Editing an antibody Fv against CopZ

Our target was the copper chaperone CopZ from Clostridia: MANCCGGNNLENITLKVEGMACEHCKKAIEKELNNLDGVDKAEVELSKGQVDVSFNPDRVTKEDLVNAITEAGYQVR

We started from this Fv, numbered sequentially along each chain: VH: QVQLQESGPGLVKPSETLSVTCTVSGGPVLTFSSSLGWIRQPPGKGLEWIGSINSYRITFYNPSLKSRVTISVDTSKNQFSLKLSSVTAADTAVYYCARRQGGLRLKGQSPPNTLLEHWGQGTLVTVSS VL: DIQMTQSPSTLSASVGDSVTITCRASQSILSLLAWYQQKPGKAPKLLIYKASSLQSGVPSRFSGSGSGTEFTLTISSLQPDDFATYYCQQYLSIPRTFGQGTKLEIK

Modelled complex:
């Protein structure tokens, strides 16, 4: 199944996250986001202080992603 | 029925360390995606967020207090604690603990989780000679 | 720090009135805003989260709206139990910050 025609309607977003300084923080954020319904994959890049999220916007919104990060205690820019 | 209750010293002398403990009953102190927080309120004034610790034991502190604040969890006692060092009269306040969990749709769950938020009753800590 | 400014500081109203309390953030907080009610000698009680989501057990006469920097709490058909102090709180940034409060008094 090819993703090019929007079969799952996946979108990609990059969120800047402050307070994310270590491998432990990376694992925590990735776990929080990957457990959300509609998230395909979330990967943190510590050196850039950001997380890249692939998600289905029909099931989860940008604000839901931000909310998950902030409810875990982090800060999103 | 999760319930939170603060236990504090009541009176602390200036320059000493203020210590308040929050005991959680009716459930584990740490659960998936939970956040444990401390908030204070000087008598007759507004609310100030002190900091939090999440279910991964990562701490977040108000920068205005950061050098003086420690938040920790003891799962064996089902408690989490606040320590504030080098106190002055400005630290006199009612100290609240709170726990927040849920409100997000998780994979494999139907219906979605309901947001849960619980606060203790608050405990007054007075800093005085 | 993101500053939260509430208005008015004090509001007088009668049972049955509808009132609106506003909260302004010094920069965008998206919709990551909560509203709390506090009565004397009690802990704050969460009413609204995510700007407009009503917490379980809170009467539907409470409603929230807004996004970005401007937010409102509306209480329709005031009841005696609604006379309290109300706080907004942003939870986008660290530190989490509260507004200074709005005291809702019986007229």
């Amino acid at each position: 199944m090819a993703n090019c025609c929007g079969g799952n309607n996946l979108e990609n977003i990059t969120l800047k996250v402050e307070g994310m300084a270590c491998e432990h923080c990376k694992k925590a954020i990735e776990k929080e986001l990957n457990n959300l319904d509609g998230v395909d994959k979330a990967e943190v890049e510590l050196s850039k202080g950001q997380v890249d999220v692939s998600f289905n916007p029909d099931r989860v919104t940008k604000e839901d992603l931000v909310n998950a990060i902030t409810e875990a205690g982090y800060q999103v820019r | 029925q999760v319930q939170l209750q603060e236990s504090g010293p009541g009176l602390v002398k200036p320059s000493e360390t203020l210590s308040v403990t929050c005991t959680v009953s009716g459930g584990p102190v740490l659960t998936f995606s939970s956040s444990l927080g401390w908030i204070r309120q000087p008598p007759g004034k507004g609310l100030e967020w002190i900091g939090s610790i999440n279910s991964y034991r990562i701490t977040f502190y108000n920068p205005s207090l950061k050098s003086r604040v420690t938040i920790s969890v003891d799962t064996s006692k089902n408690q989490f604690s606040l320590k504030l060092s080098s106190v002055t009269a400005a630290d006199t306040a009612v100290y609240y603990c709170a726990r927040r969990q849920g409100g997000l749709r998780l994979k494999g769950q139907s219906p979605p989780n309901t947001l849960l938020e619980h606060w203790g009753q608050g405990t007054l800590v007075t800093v005085s000679s | 720090d993101i500053q939260m400014t509430q208005s008015p500081s004090t509001l007088s109203a009668s049972v049955g009135d509808s009132v609106t309390i506003t909260c302004r953030a010094s920069q965008s907080i998206l919709s990551l805003l909560a509203w709390y009610q506090q009565k004397p000698g009690k802990a704050p009680k969460l009413l609204i989260y995510k700007a407009s989501s009503l917490q379980s057990g809170v009467p539907s006469r409470f409603s929230g709206s807004g996004s970005g920097t401007e937010f409102t709490l509306t209480i329709s058909s005031l009841q005696p139990d609604d006379f309290a102090t109300y706080y907004c709180q942003q939870y986008l940034s660290i530190p989490r910050t509260f507004g200074q409060g709005t005291k809702l008094e019986i007229k």

Every structure and binding outcome here came from a predictive model, and none was measured.

We began with heavy-chain F60I + light-chain R96V. Phe60 lay against target Gly73 and Tyr74, while Arg96 hydrogen-bonded to the backbone of target Thr70, Gly73 and Tyr74. The prediction classed this variant as affinity-reducing relative to the starting design, which remained our reference, the best design so far. Ile60 reached only Gly73, and Val96 made no lasting contact. Both edits took something from the same patch, so we could not divide the blame.

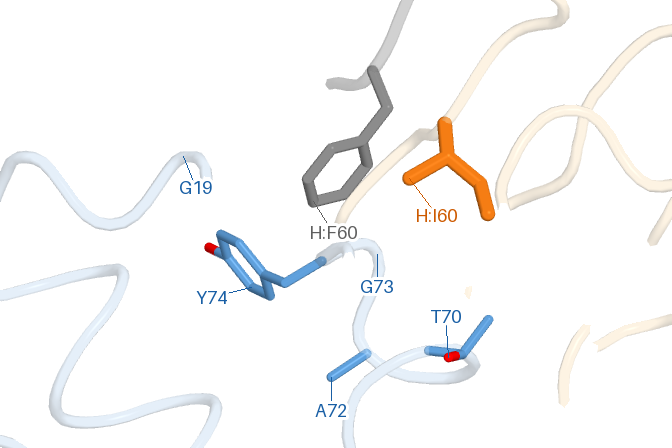
Heavy-chain F60I near target Gly73 and Tyr74, with the old side chain gray, the new one orange and target residues blue. Only one of the repeated predictions is pictured each time, with dashes for its possible hydrogen bonds; some don't hold up in repeat predictions, and the text doesn't count them.

Next it was light-chain R96H that was evaluated, changing only the arginine with those three backbone partners. The result was a looser predicted binder than the reference. His96 merely grazed target Thr70. Arginine can donate hydrogen bonds to several carbonyls at once, and histidine probably lacked the reach and the donors to do the same.

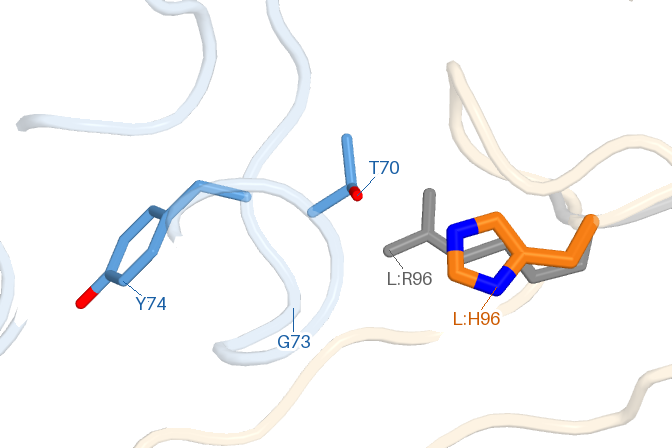
Light-chain R96H beside target Thr70, Gly73 and Tyr74.

Then came heavy-chain L104F + T114N, both in CDR-H3. Leu104 rested on target Leu36 and Ala68, whereas Thr114 had no steady partner on CopZ. This variant was expected to bind more strongly, and it became the reference, with both edits carried forward. Phe104 kept the leucine's contacts and added target Asn67 and Glu71, while Asn114 stayed out of contact. The broader ring plausibly covered more of the helix, although neither edit was tried alone.

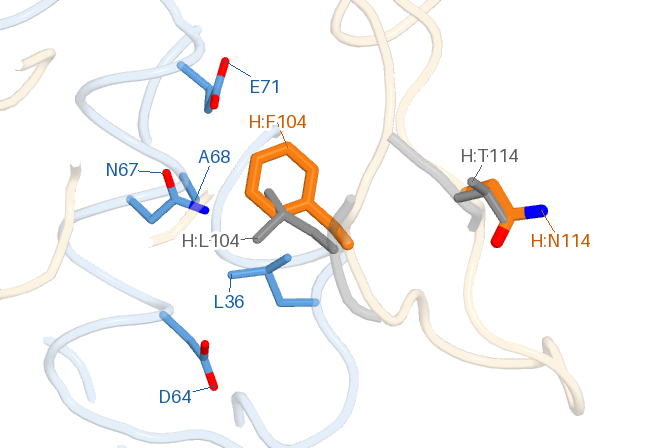
Heavy-chain L104F + T114N, with target Leu36, Asn67, Ala68 and Glu71.

In heavy-chain Y56G + light-chain K50T, the tyrosine had lain across target Ala28, Lys31 and Glu32, hydrogen-bonding to Glu32 and, through its backbone, to His24. Lys50 only brushed target Asp64 and Asn67. Our model suggested that the pair severely hindered recognition. The pose shifted, and both new residues made only glancing contacts. Losing the ring that spanned the helix seemed the likelier cause, but the edits were not separated.

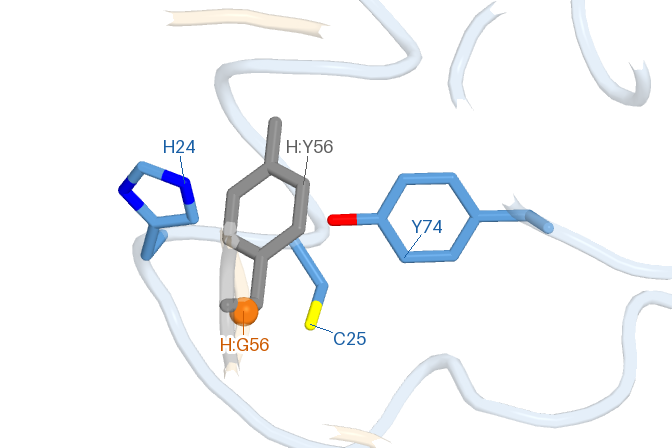
Heavy-chain Y56G near target His24, Cys25 and Tyr74, with the old binder laid onto the new pose.

Light-chain I94R changed a CDR-L3 residue that sat against target Gln75 and held it with a backbone hydrogen bond. Its computed classification was strongly affinity-reducing. Arg94 bonded to the backbone of target Thr70 instead, and across the interface heavy-chain Tyr56 and Ile58 lost contacts with target His24. A long, charged side chain in place of a compact one may have disturbed how the whole Fv was seated.

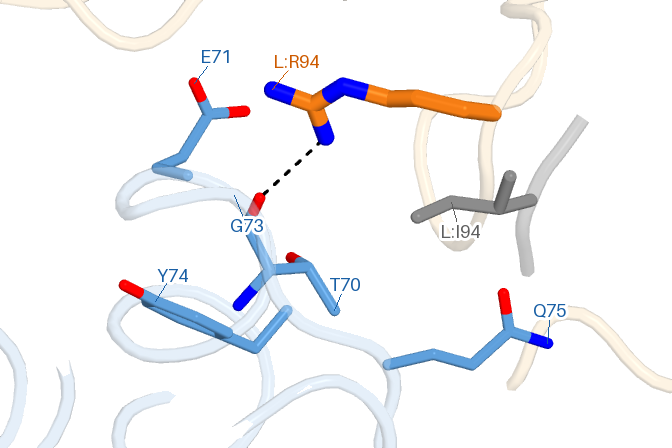
Light-chain I94R among target Thr70, Tyr74 and Gln75.

With heavy-chain R100Y, it was a CDR-H3 salt bridge to target Glu71 that was under test. The modelled binder was far looser than the reference. Tyr100 leaned on Glu71, which found new partners in heavy-chain Ser35 and light-chain Arg96, while contacts with target His24 were lost. Apparently this rearrangement could not replace a positive charge at position 100.

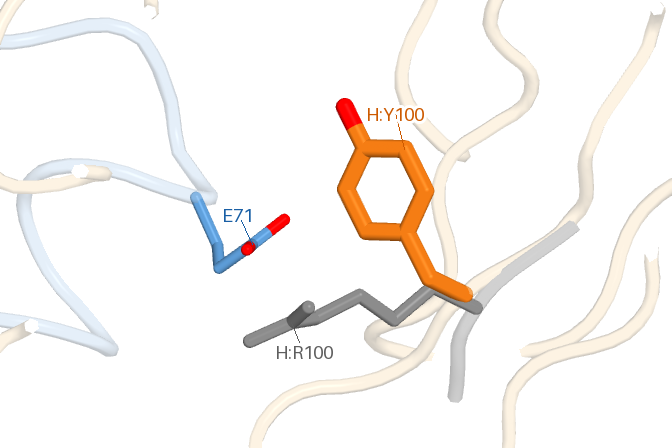
Heavy-chain R100Y and target Glu71, with the old binder laid onto the new pose.

Heavy-chain F32K + R100Y paired that edit with one in CDR-H1, where Phe32 covered target Lys31, Glu32 and Asn35. The variant was expected to show much weaker binding than the reference. Neither new residue held a steady contact. Lysine might have been unwelcome near target Lys31, but R100Y had been very costly alone, so the share of F32K remained unknown.

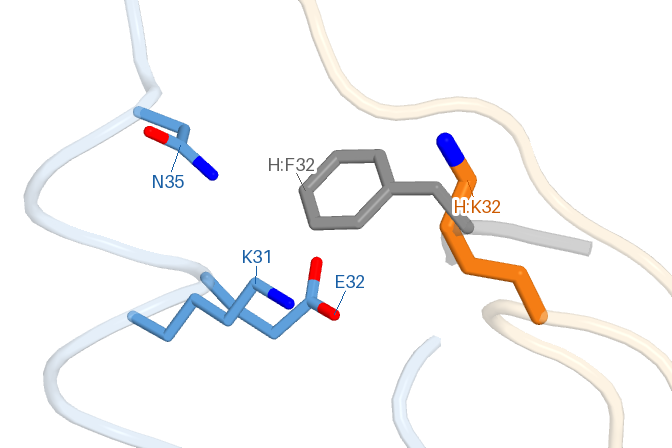
Heavy-chain F32K facing target Lys31, Glu32 and Asn35.

Heavy-chain F60Y + R100L altered the CDR-H2 ring on target Gly73 and Tyr74, along with the arginine paired with target Glu71. Our model suggested that this greatly hindered recognition. It could not place the Fv reliably, so we had no contacts to read. Leucine cannot form a salt bridge, which offered a likely explanation without clearing Tyr60.

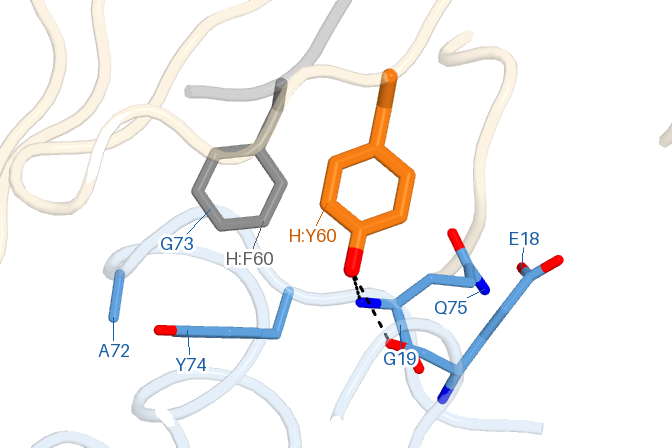
Heavy-chain F60Y near target Ala72, Gly73 and Tyr74.

In heavy-chain S35H + L106S, Ser35 had just reached target Glu71, and Leu106 had rested on target Asn35. The predicted classification was strongly affinity-reducing. Again no dependable pose emerged. Histidine may have crowded the space near Glu71, or serine may have given up useful packing, but there were no contacts to decide between them.

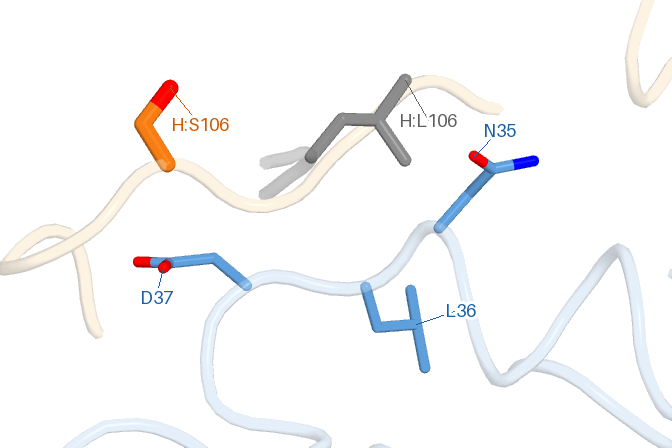
Heavy-chain L106S near target Asn35, Leu36 and Asp37, with the variant laid onto the earlier design's pose.

It was then heavy-chain K107D that was evaluated. In CDR-H3, Lys107 hydrogen-bonded to the backbone of target Asn34 and Val39, paired backbone to backbone with Asn35, and lay along Asn35 and Leu36. The result was a far looser predicted binder. Asp107 had no stable contact, and heavy-chain Tyr56 let go of target Glu32. The carbonyls at the end of a helix favor a positive group, so a short, negative side chain was probably a poor match.

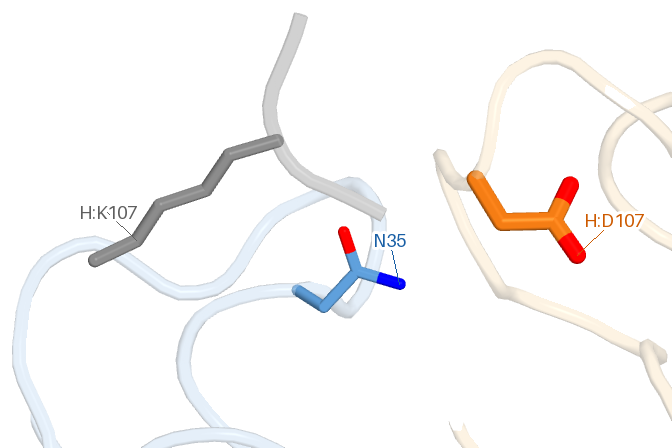
Heavy-chain K107D and target Asn35, with the old binder laid onto the new pose.

Heavy-chain P111E replaced a CDR-H3 proline that made no steady contact with CopZ. This variant was expected to show stronger binding, and it became the new reference. Glu111 made no steady contact either, but heavy-chain Arg105 gained a salt bridge to target Asp37, and light-chain Ile94 settled against target Tyr74. Removing the proline may have let the loop adjust, though the contacts did not establish that.

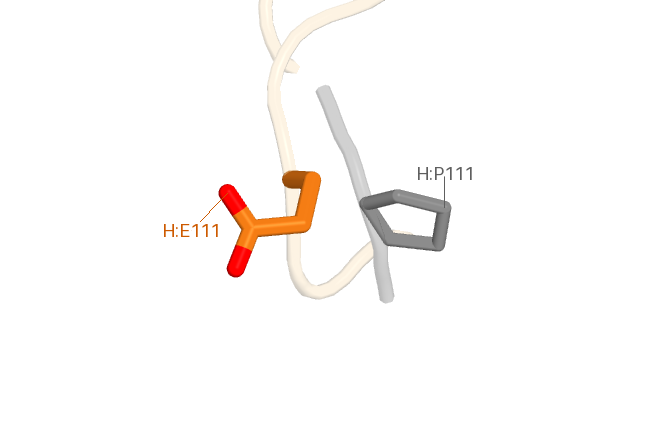
Heavy-chain P111E, with no target residue close enough to be drawn.

Heavy-chain S33V removed a CDR-H1 hydroxyl from a residue that hydrogen-bonded to target Glu32. The prediction classed it as affinity-reducing. Val33 still touched Glu32, but the bond was gone, as was the one from heavy-chain Tyr56. The likely cost was placing a nonpolar group beside a carboxylate that had lost two partners.

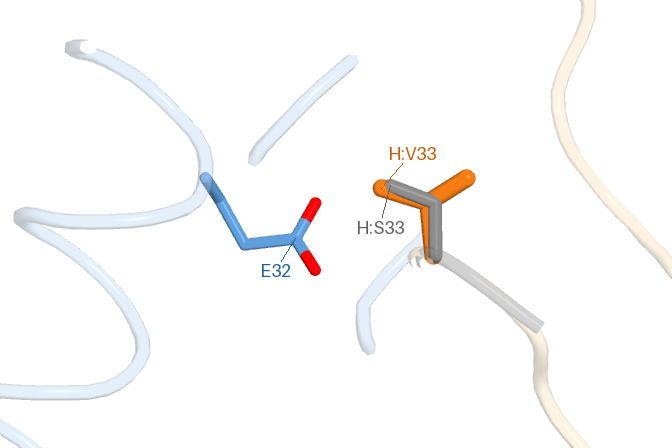
Heavy-chain S33V beside target Glu32.

Next under evaluation was heavy-chain F60R + light-chain S93L. Phe60 now covered target Ala72, Gly73 and Tyr74, and Ser93 touched and hydrogen-bonded to target Gln75. The modelled binder was looser than the reference. Arg60 contacted only Gly73, bonding to its backbone, and Leu93 met Gln75 without a hydrogen bond. The bridge from heavy-chain Arg100 to target Glu71 also disappeared. On this evidence, either edit could have been responsible.

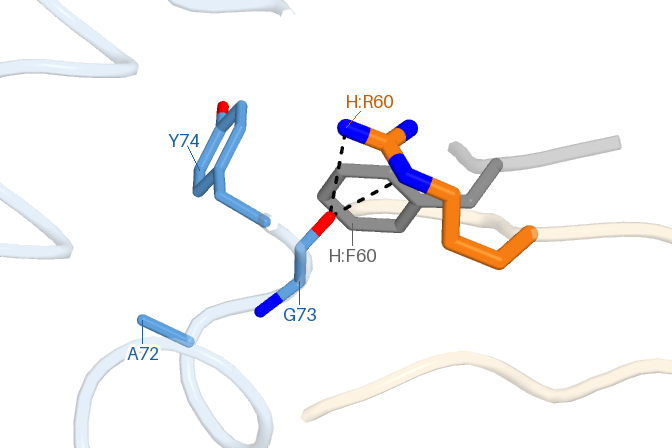
Heavy-chain F60R over target Ala72, Gly73 and Tyr74.

Heavy-chain K107L + light-chain L30H changed the lysine that held the backbone of target Asn34 and Val39, and a CDR-L1 leucine lying on target Glu63 and Val66. The variant was expected to bind more weakly. Leu107 kept only the backbone bond to target Asn35, and His30 had no lasting contact. That fitted a need for lysine's charged tip, although the lost light-chain packing could also have mattered.

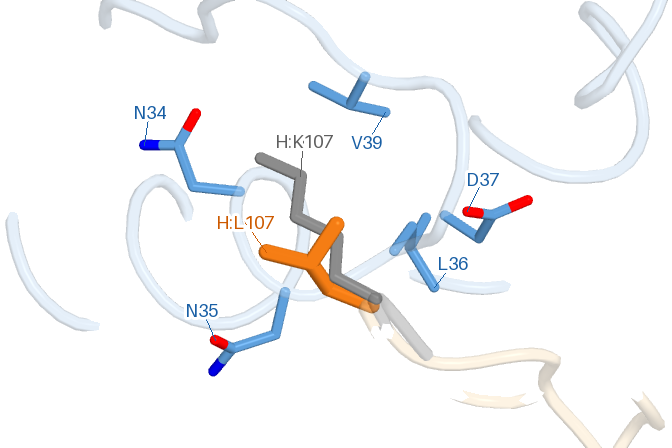
Heavy-chain K107L near target Asn34, Asn35, Leu36 and Val39.

Light-chain S93L then came alone, replacing the serine bonded to target Gln75. Our model suggested that it left recognition about the same, and the reference stayed. Leu93 still lay against Gln75, so the hydrogen bond seemed dispensable. This pointed to heavy-chain F60R as the costly half of the earlier pair.

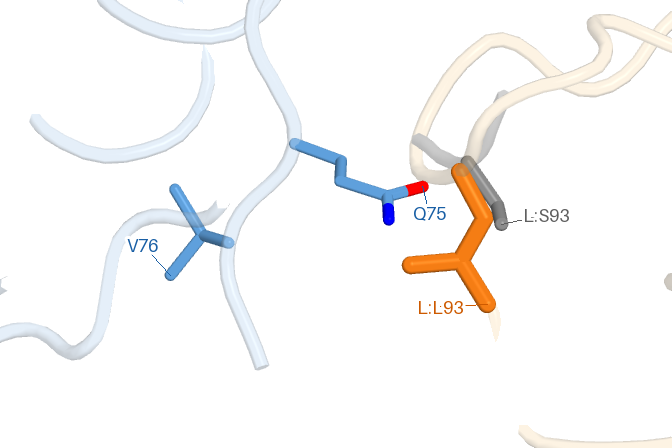
Light-chain S93L beside target Gln75 and Val76.

Heavy-chain F32Y added a hydroxyl to a ring that, in this reference, rested on target Asn35. The computed classification was affinity-neutral, and the edit was not kept. Tyr32 preserved the packing and added a hydrogen bond to Asn35, which perhaps only repaid the cost of taking both groups away from water.

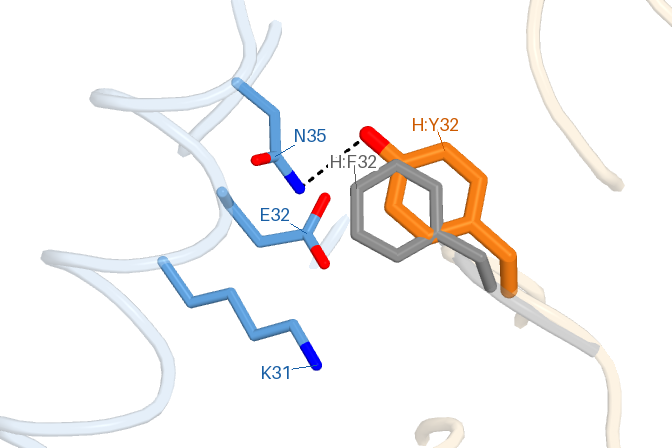
Heavy-chain F32Y facing target Lys31, Glu32 and Asn35.

With heavy-chain R100N, it was again the salt bridge to target Glu71 that was tested. The result was a far looser predicted binder than the reference. Asn100 did hydrogen-bond to Glu71, but other binder residues lost packing against target Cys25, Thr70 and Tyr74. As with tyrosine, reaching the glutamate was apparently no substitute for arginine's charge and length.

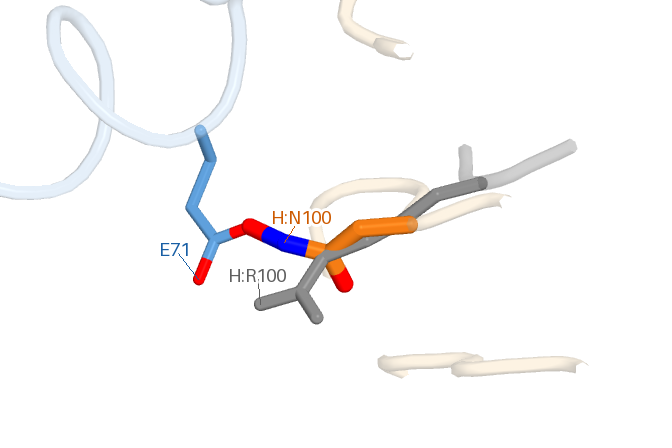
Heavy-chain R100N beside target Glu71.

The best design overall carried heavy-chain L104F + P111E + T114N, had a confidently modelled interface, and was predicted to bind far better than the start: VH: QVQLQESGPGLVKPSETLSVTCTVSGGPVLTFSSSLGWIRQPPGKGLEWIGSINSYRITFYNPSLKSRVTISVDTSKNQFSLKLSSVTAADTAVYYCARRQGGFRLKGQSEPNNLLEHWGQGTLVTVSS VL: DIQMTQSPSTLSASVGDSVTITCRASQSILSLLAWYQQKPGKAPKLLIYKASSLQSGVPSRFSGSGSGTEFTLTISSLQPDDFATYYCQQYLSIPRTFGQGTKLEIK

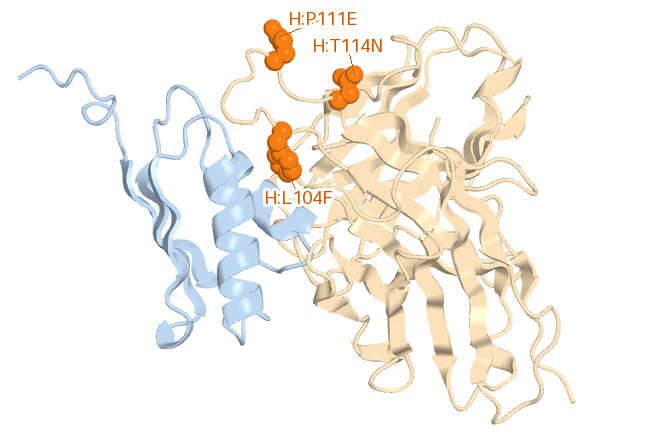
The final complex, with the target pale blue, the binder pale orange and side chains that differ from the start as orange spheres.

So what did CopZ want from a binder? The predictions favored three long, positive side chains: heavy-chain Arg100 against target Glu71, heavy-chain Lys107 on the backbone of target Asn34 and Val39, and light-chain Arg96 on the backbone of target Thr70, Gly73 and Tyr74. They also favored a small hydrogen-bond donor at heavy-chain 33 for target Glu32, and a compact, nonpolar residue at light-chain 94 against target Tyr74 and Gln75.

Aromatic rings appeared to suit heavy-chain 56 and 104, on the target's helices, and 60, on its Gly73 loop, though that evidence came from paired edits. Glutamate was favored over proline at heavy-chain 111 even without direct contact. The predictions argued against removing the three positive charges, adding arginine where a nonpolar residue already packed, or taking hydrogen bonds from target Glu32, and they were largely indifferent to a single hydrogen bond gained at heavy-chain 32 or lost at light-chain 93.